The target was an SEC-C domain-containing protein from Bacillota: MSLHRRWSEWIGGQTDDTFDAFWEEYSSAEERIYRDILQRYPAVPQGILGELAESYGIEPVLYMGFLDGINSSLKEPLPLEKFDEQSEFTLDIDYDVLLFNMHVAAADYLYGLEEWDRVFSADEQEAIYSRYRRSKTVIREPKIGRNDPCPCGSGKKYKKCCGKDA

The starting binder was this nanobody, numbered sequentially along the chain rather than by an antibody scheme: QLQLVESGGGLVQAGGSMRLSCAASGSIRNYIMGWHRQAPGKQRELVAAIFGGGTYYDDSVKGRFTISRDNTKNTVYLQMNSLKVEDTAVYYCARRRVGSFVPDYWGQGTQVTVSS

Computed backbone of the complex, before any changes:
Amino acid sequence: MSLHRRWSEWIGGQTDDTFDAFWEEYSSAEERIYRDILQRYPAVPQGILGELAESYGIEPVLYMGFLDGINSSLKEPLPLEKFDEQSEFTLDIDYDVLLFNMHVAAADYLYGLEEWDRVFSADEQEAIYSRYRRSKTVIREPKIGRNDPCPCGSGKKYKKCCGKDA
Amino acid sequence: QLQLVESGGGLVQAGGSMRLSCAASGSIRNYIMGWHRQAPGKQRELVAAIFGGGTYYDDSVKGRFTISRDNTKNTVYLQMNSLKVEDTAVYYCARRRVGSFVPDYWGQGTQVTVSS
Repeated sequence: MSLHRRWSEWIGGQTDDTFDAFWEEYSSAEERIYRDILQRYPAVPQGILGELAESYGIEPVLYMGFLDGINSSLKEPLPLEKFDEQSEFTLDIDYDVLLFNMHVAAADYLYGLEEWDRVFSADEQEAIYSRYRRSKTVIREPKIGRNDPCPCGSGKKYKKCCGKDA
Repeated sequence: QLQLVESGGGLVQAGGSMRLSCAASGSIRNYIMGWHRQAPGKQRELVAAIFGGGTYYDDSVKGRFTISRDNTKNTVYLQMNSLKVEDTAVYYCARRRVGSFVPDYWGQGTQVTVSS
């Protein structure tokens, strides 16, 4: 069974009784890894998966959980389903995307890390947060023609779907 | 492939209430389930999420919206009260794995229109 599949099955195996202990273990590991990465900025994280996990004192499956989380914030996604403990890789992190994604996910225990000051100035962090906040603001009225496909994905014309009450 | 199907949208007057449902074709247990919304010309934004016994709400909906789920029915709900015109959007159900910052499955969306 691949390491990525083991991670997925470990999550899926949690019950109401086991969940809190699982979350505490995972979120603590994730926080330690992110704190270390930010503290070492601009060093590029790299190495062999099993050795990196050992350096944090965690099981490889927990480190895969971290990789699964950061993958969408890398400049080039890693083929994590092909990874095992001997896999060697480089984390080419887009830190702007990473911090933005942490806000999108409401991961305050991560975007609130003091070590972000090593990567971005306070003004830069505020700019990223402001960009996140602005993405939720109503902007220009859209140009949806009455005969255009409805943006709801129904397949109907706008005038016969979401636009019929406009 | 997991499918998420939203329902319950429609037209409602400001100050009114509406309940959205999201039926999943597979298990939602131990996943982060969320409601996102997209107003015309805006990016999709997280509105509410539920994970284990914990919930998250965007500041714009706190105290007005309630997310809940029924793991035995693989269904997530969004109860929306005291609706405002600004809540008008397409509402999407999403599933996110623990550790991931982005959802791996999205629903097709349901329109909510709040009239003044």

All structures and outcomes here were computed, and none was measured in an experiment.

In the first step, R29E/G99R/F101Y, applied to the starting nanobody, yielded a looser predicted binder. The binder's R29 had formed a salt bridge with target D16, G99 had lain close to the target surface, and F101 had nestled against a largely nonpolar patch including target L98, M102, A105 and L110. The variant could not be placed reliably. Charge repulsion, crowding and a poorly accommodated hydroxyl were all plausible causes, and the start remained the incumbent, the best design so far.

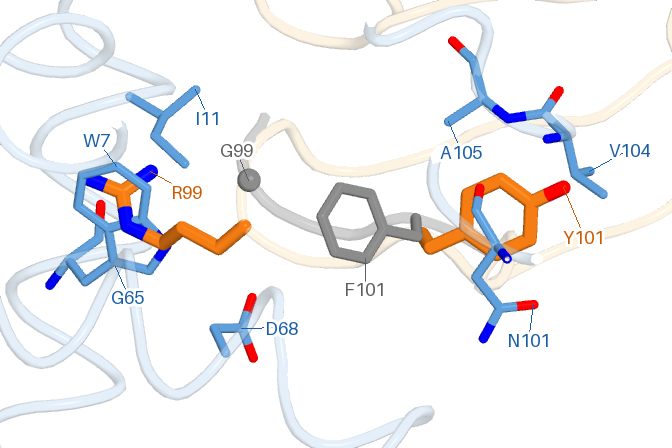
F101Y and G99R are laid onto the earlier pose near target W7, D68, N101 and A105, with old side chains gray, new ones orange and target residues blue. Dashes in these pictures mark polar contacts in a single prediction; the text counts only contacts that most of the models share.

Against the incumbent, D58Q/F101Q was predicted to leave the nanobody a poorer binder. Its D58 had paired with target K136, and glutamine removed that charge, while at position 101 a polar amide replaced the ring on the nonpolar patch. No dependable pose emerged, so either loss could have been responsible.

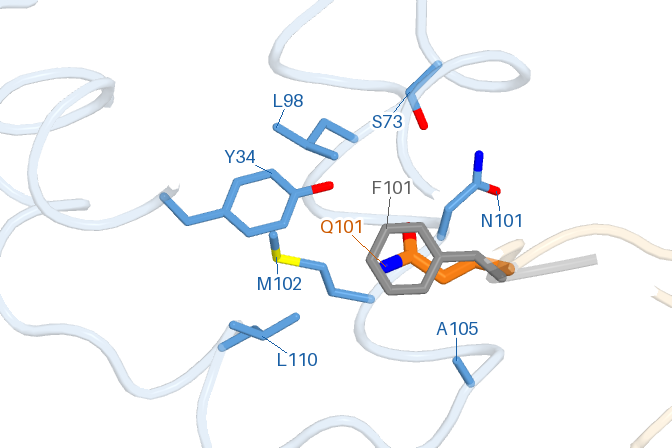
F101Q is shown with target Y34, L98, M102, A105 and L110.

The next step, N30G/G54K/Y56K, likely favored complex formation in the model, and it became the incumbent. The binder's G30 gave up the asparagine's hydrogen bonds to the backbone of target I11, G12 and Q14. Its K54 only grazed target D20, and K56 brushed target A106, where the tyrosine had packed. These local changes did not explain the gain, although the pose shifted, bringing binder R29 against target Q14 and T15, and binder Y31 against target I11.

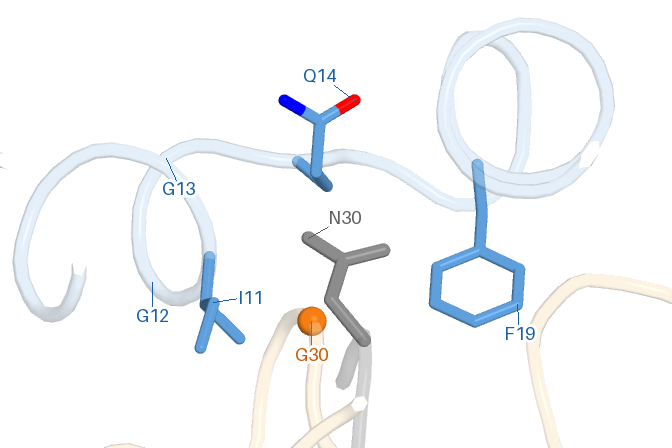
N30G is shown beside target I11, G12, Q14 and F19.

For the binder in complex with the target, V98Y/F101M was computed to be a strongly affinity-reducing change. The binder's V98 had sat in a hydrophobic pocket lined by target W7, I11, F19, F22, W23 and Y26. Tyrosine may have been too large there, and methionine may have covered the patch under binder position 101 less well than a flat ring, but there was no trustworthy pose to check either idea.

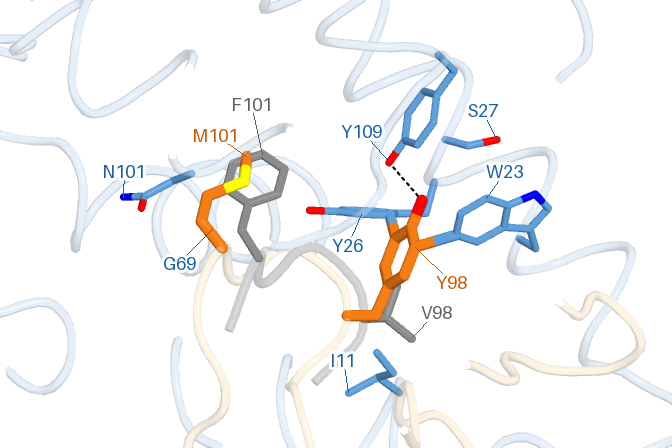
V98Y and F101M appear with target I11, W23, Y26 and N101.

Our model suggested that F51V/G53S enhanced recognition of the target, and both mutations were carried forward. In the incumbent, F51 had rested on target F19. The smaller V51 met both F19 and W23 of the target, and binder I32 also reached that tryptophan. The binder's S53 hydrogen-bonded to target D20 through both backbone and hydroxyl, where glycine had hardly made contact. A closer fit against this helix, the new polar anchor, or both could have helped.

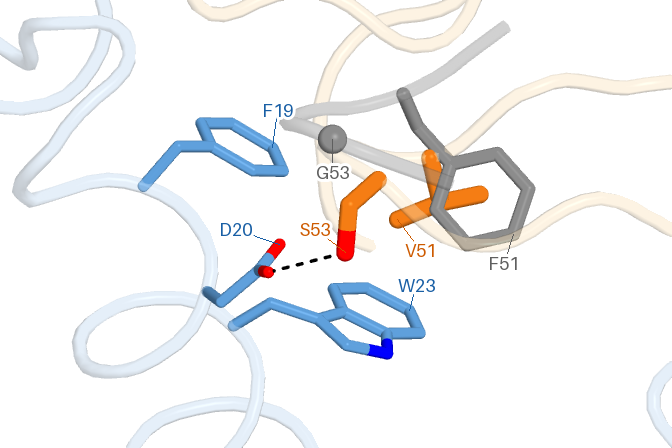
F51V and G53S are shown against target F19, D20 and W23.

Taken alone, G52L was predicted to bind the target about as tightly as the incumbent, which therefore stayed. Glycine had only skimmed target F19 and D20, whereas leucine lay against target Q14, T15, D16 and F19. However, binder R29 lost its salt bridge to target D16, and binder I32 left target W23. The new contacts seemed to have been traded for old ones.

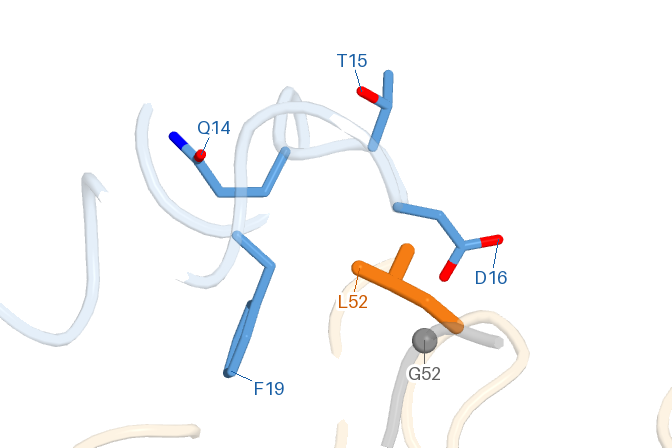
G52L is shown near target Q14, T15, D16 and F19, with the old binder laid onto the new pose.

S53R/R96K/V102A, applied to the incumbent, yielded a far looser binder in the prediction. The binder's R53 formed a salt bridge with target D17, but the serine's hydrogen bonds to target D20 disappeared, as did the bridge from binder R29 to target D16. Binder positions 96 and 102 made little contact before or after. That pointed toward position 53, where a long charged side chain may have been a poor substitute for a short hydrogen-bonding one, though this step did not isolate it.

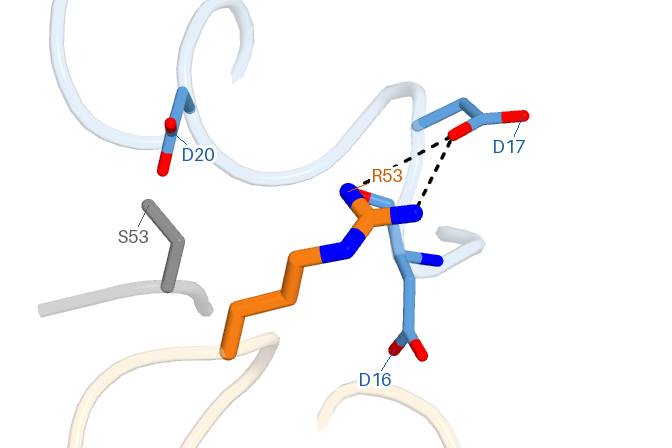
S53R is shown among target D16, D17 and D20.

Against the incumbent, K54G/R97D was predicted to make a poorer binder. Its R97 had formed a salt bridge with target D68 and a hydrogen bond with target S8. Aspartate kept neither, and the pose moved. Since binder K54 had only brushed target E24, the likelier cause was replacing the positive partner of target D68 with another negative charge.

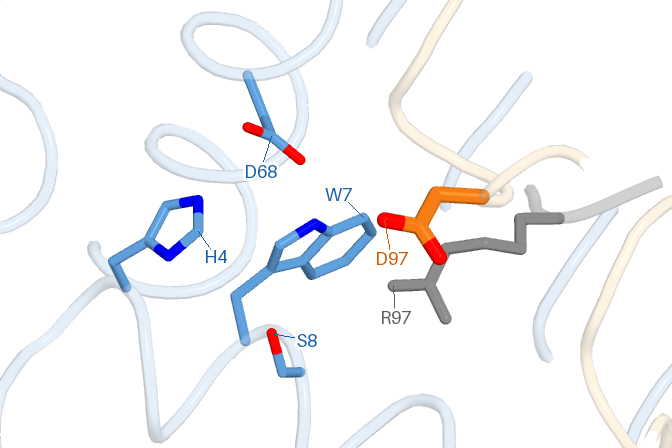
R97D appears with target H4, W7, S8 and D68.

R29T/G52L/R96W likely disfavored complex formation, according to the model. The binder's T29 lost the arginine's packing on target Q14 and T15 and its bridge to D16, while binder W96 found no stable partner. The binder's L52 again met the loop around target Q14, but the pose shifted and binder I32 and V51 both left target W23. Because G52L alone had been neutral, the loss probably involved one or both of its companions.

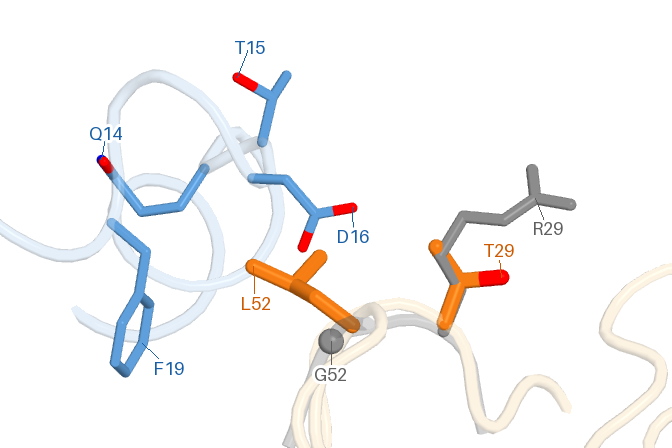
R29T and G52L are shown near target Q14, T15, D16 and F19, with the old binder laid onto the new pose.

In the modelled complex, F101L was a roughly affinity-neutral change, and the incumbent kept its phenylalanine. That ring had spanned target Y34, L98, N101, M102, A105 and L110, of which leucine held only N101 and A105. As the pose adjusted, binder L46 and R96 settled against target A106 and A105, respectively. A smaller hydrophobic residue thus seemed tolerable here, perhaps because other contacts compensated.

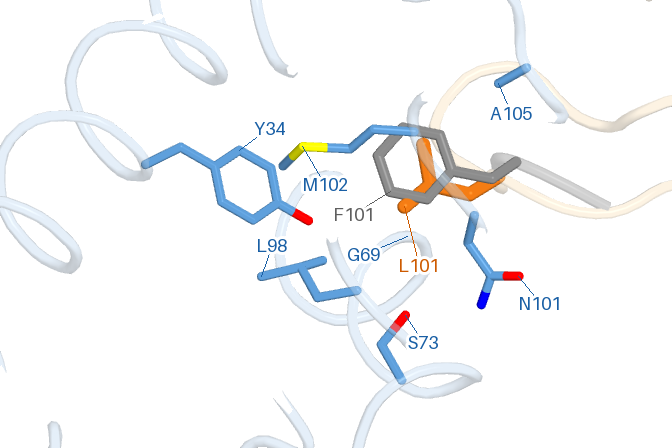
F101L is shown with target Y34, L98, N101, M102 and A105.

Our model suggested that V51F/R97S/V98I greatly hindered recognition of the target. The binder's F51 and I98 touched the same target residues as the valines had, though binder I32 lost its contact with target W23. The binder's S97, short and uncharged, gave up the links to target D68 and S8. Losing the arginine was the most visible explanation, but added bulk at the other two positions might also have strained the fit.

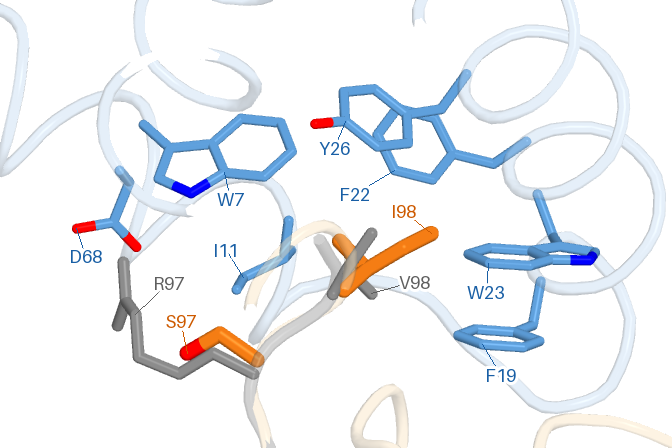
R97S and V98I appear with target W7, I11, F19, F22, W23, Y26 and D68.

On its own, the K54R variant was expected to bind the target less tightly than the incumbent. Lysine had made only glancing contact with target E24, whereas arginine formed a salt bridge with it and lay on target W23. Meanwhile, binder I32 and V51 both lost their hold on that tryptophan. The arginine appeared to have displaced hydrophobic packing that was worth more than the added charge pair.

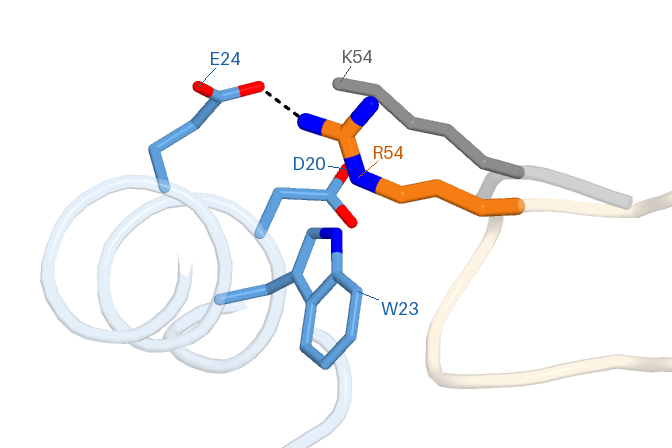
K54R is shown beside target D20, W23 and E24.

V98F/G99L, applied to the same incumbent, yielded a much looser predicted binder. The binder's V98 had occupied the aromatic pocket, with G99 lying lightly against target Y26, E30 and G69. The variant had no reliable pose. Both replacements were hydrophobic, so I would suspect their size, since even a greasy pocket can reject a side chain that overfills it.

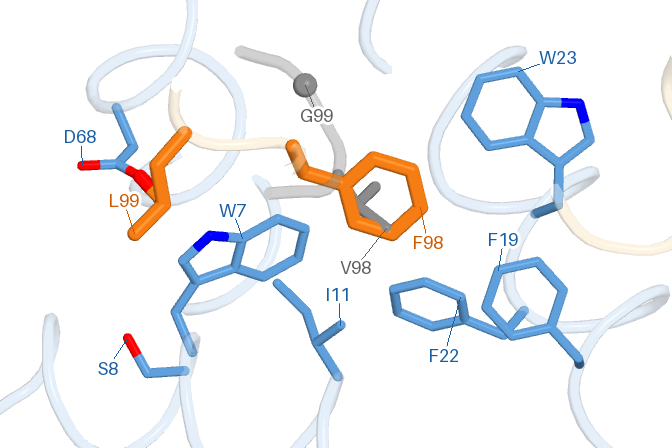
V98F and G99L are shown with target W7, I11, F19, F22, W23 and D68.

Against the incumbent, K56R/R97S was predicted to leave the nanobody a far poorer binder. In the incumbent's pose, K56 hydrogen-bonded to the backbone of target A106 and formed a salt bridge with target D108. Arginine kept the charge yet made no lasting contact. The binder's S97 again lost the bonds to target D68 and S8, and binder R29 parted from target D16. Several charge pairs vanished together, so their separate costs remained unknown.

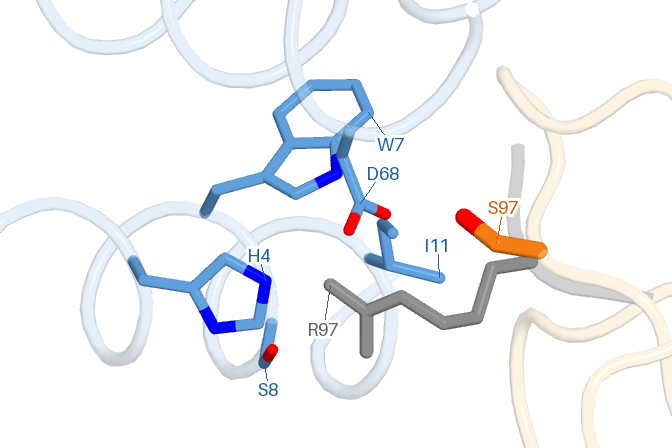
R97S is shown near target W7, S8, I11 and D68.

G30N likely favored complex formation in the model, and this return to the starting residue became the incumbent. Where glycine had scarcely touched the target, asparagine hydrogen-bonded to the backbone of target I11 and Q14 and packed against Q14 and F19. Its amide plausibly suited the exposed backbone where a target helix gave way to a loop. Binder R96 and G99 also gained hydrogen bonds to the backbone of target A105 and G69, respectively. In hindsight, N30G/G54K/Y56K had probably succeeded despite its glycine.

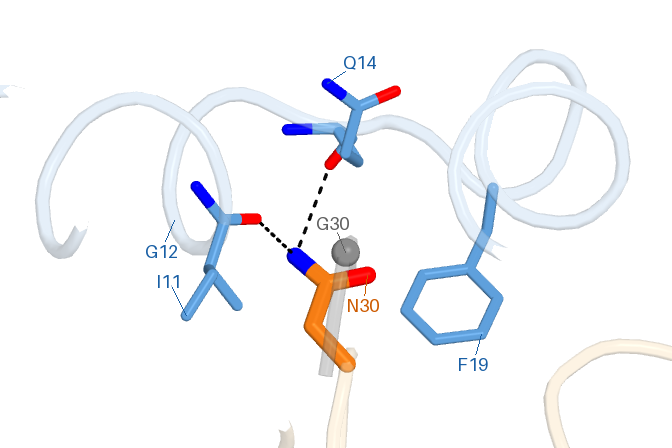
G30N is shown beside target I11, G12, Q14 and F19.

For this new incumbent in complex with the target, S53H/V98M/G99Y was predicted to be a sharply affinity-reducing change. The binder's H53 preserved the hydrogen bonds to target D20. Its M98 lost target W7, while its Y99 pressed against target W7, I11 and D68. The pose shifted, separating binder R97 from target D68 and binder N30 from target Q14. Added bulk in the binder's CDR3 loop may have pushed these anchors out of position.

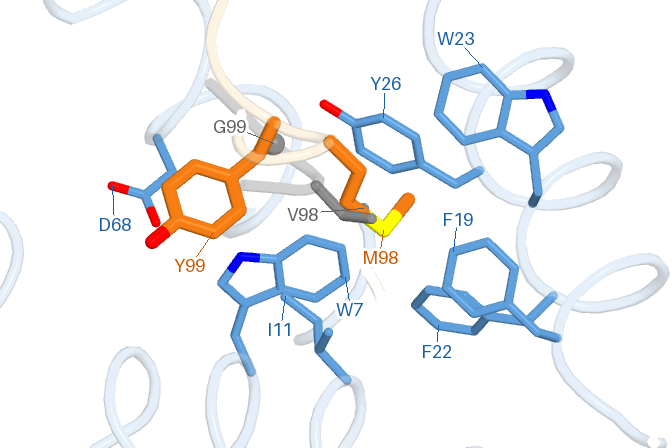
V98M and G99Y appear with target W7, I11, F19, F22, W23, Y26 and D68.

Our model suggested that R29Y/V51W/G99V severely hindered recognition of the target. The binder's Y29 exchanged the salt bridge with target D16 for contacts with target T15, and its W51 stayed on target F19 and W23. The binder's V99 leaned on target W7 and D68 but lacked glycine's backbone hydrogen bond to target G69. In the altered pose, binder V98 lost target W7, I11 and F22, as though its enlarged neighbor had levered it partly out of the pocket, although the other mutations could have contributed.

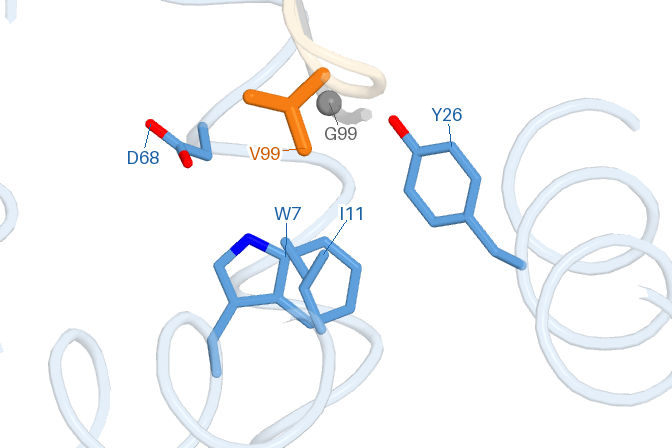
G99V is shown with target W7, I11, Y26 and D68.

The best design overall was the incumbent after G30N, which differed from the start by F51V/G53S/G54K/Y56K and was predicted, with a confident interface, to bind far better: QLQLVESGGGLVQAGGSMRLSCAASGSIRNYIMGWHRQAPGKQRELVAAIVGSKTKYDDSVKGRFTISRDNTKNTVYLQMNSLKVEDTAVYYCARRRVGSFVPDYWGQGTQVTVSS

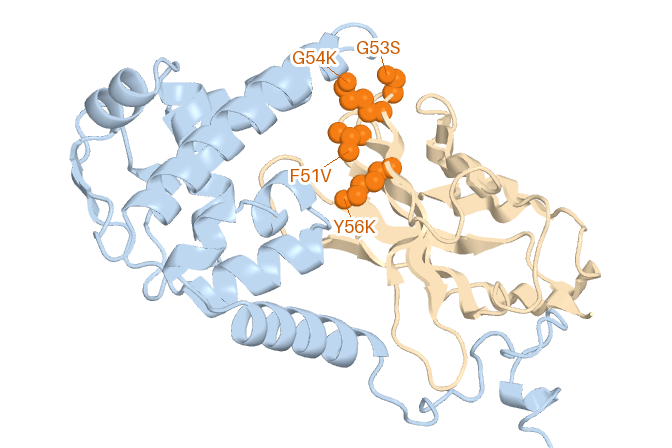
The whole final complex is shown with the target pale blue, the binder pale orange and the side chains that differ from the start as orange spheres.

What the predictions favored against this target was a closely fitted hydrophobic center. The binder's compact V98 occupied the pocket of target W7, I11, F19, F22, W23 and Y26, while binder V51 and I32 covered target W23. Glycine at binder position 99 let the backbone approach target G69. Binder position 101 suited a hydrophobic side chain against the patch around target A105, with leucine doing about as well as phenylalanine.

Around that center, the predictions favored specific polar partners. The clearest was binder N30 on the backbone of target I11 and Q14, whose benefit was seen in isolation. Support for the others came from combined mutations: a small hydrogen-bonding S53 for target D20, and the binder's positively charged R29, K56 and R97 for target D16, D108 and D68, respectively.

The predictions went against variants that enlarged binder positions 98 or 99, put a polar group at 101, or removed the arginine at 29 or 97, though none of those changes was tested alone. They also gave no reward for the extra contacts of G52L or K54R, which came at the expense of existing packing on target W23.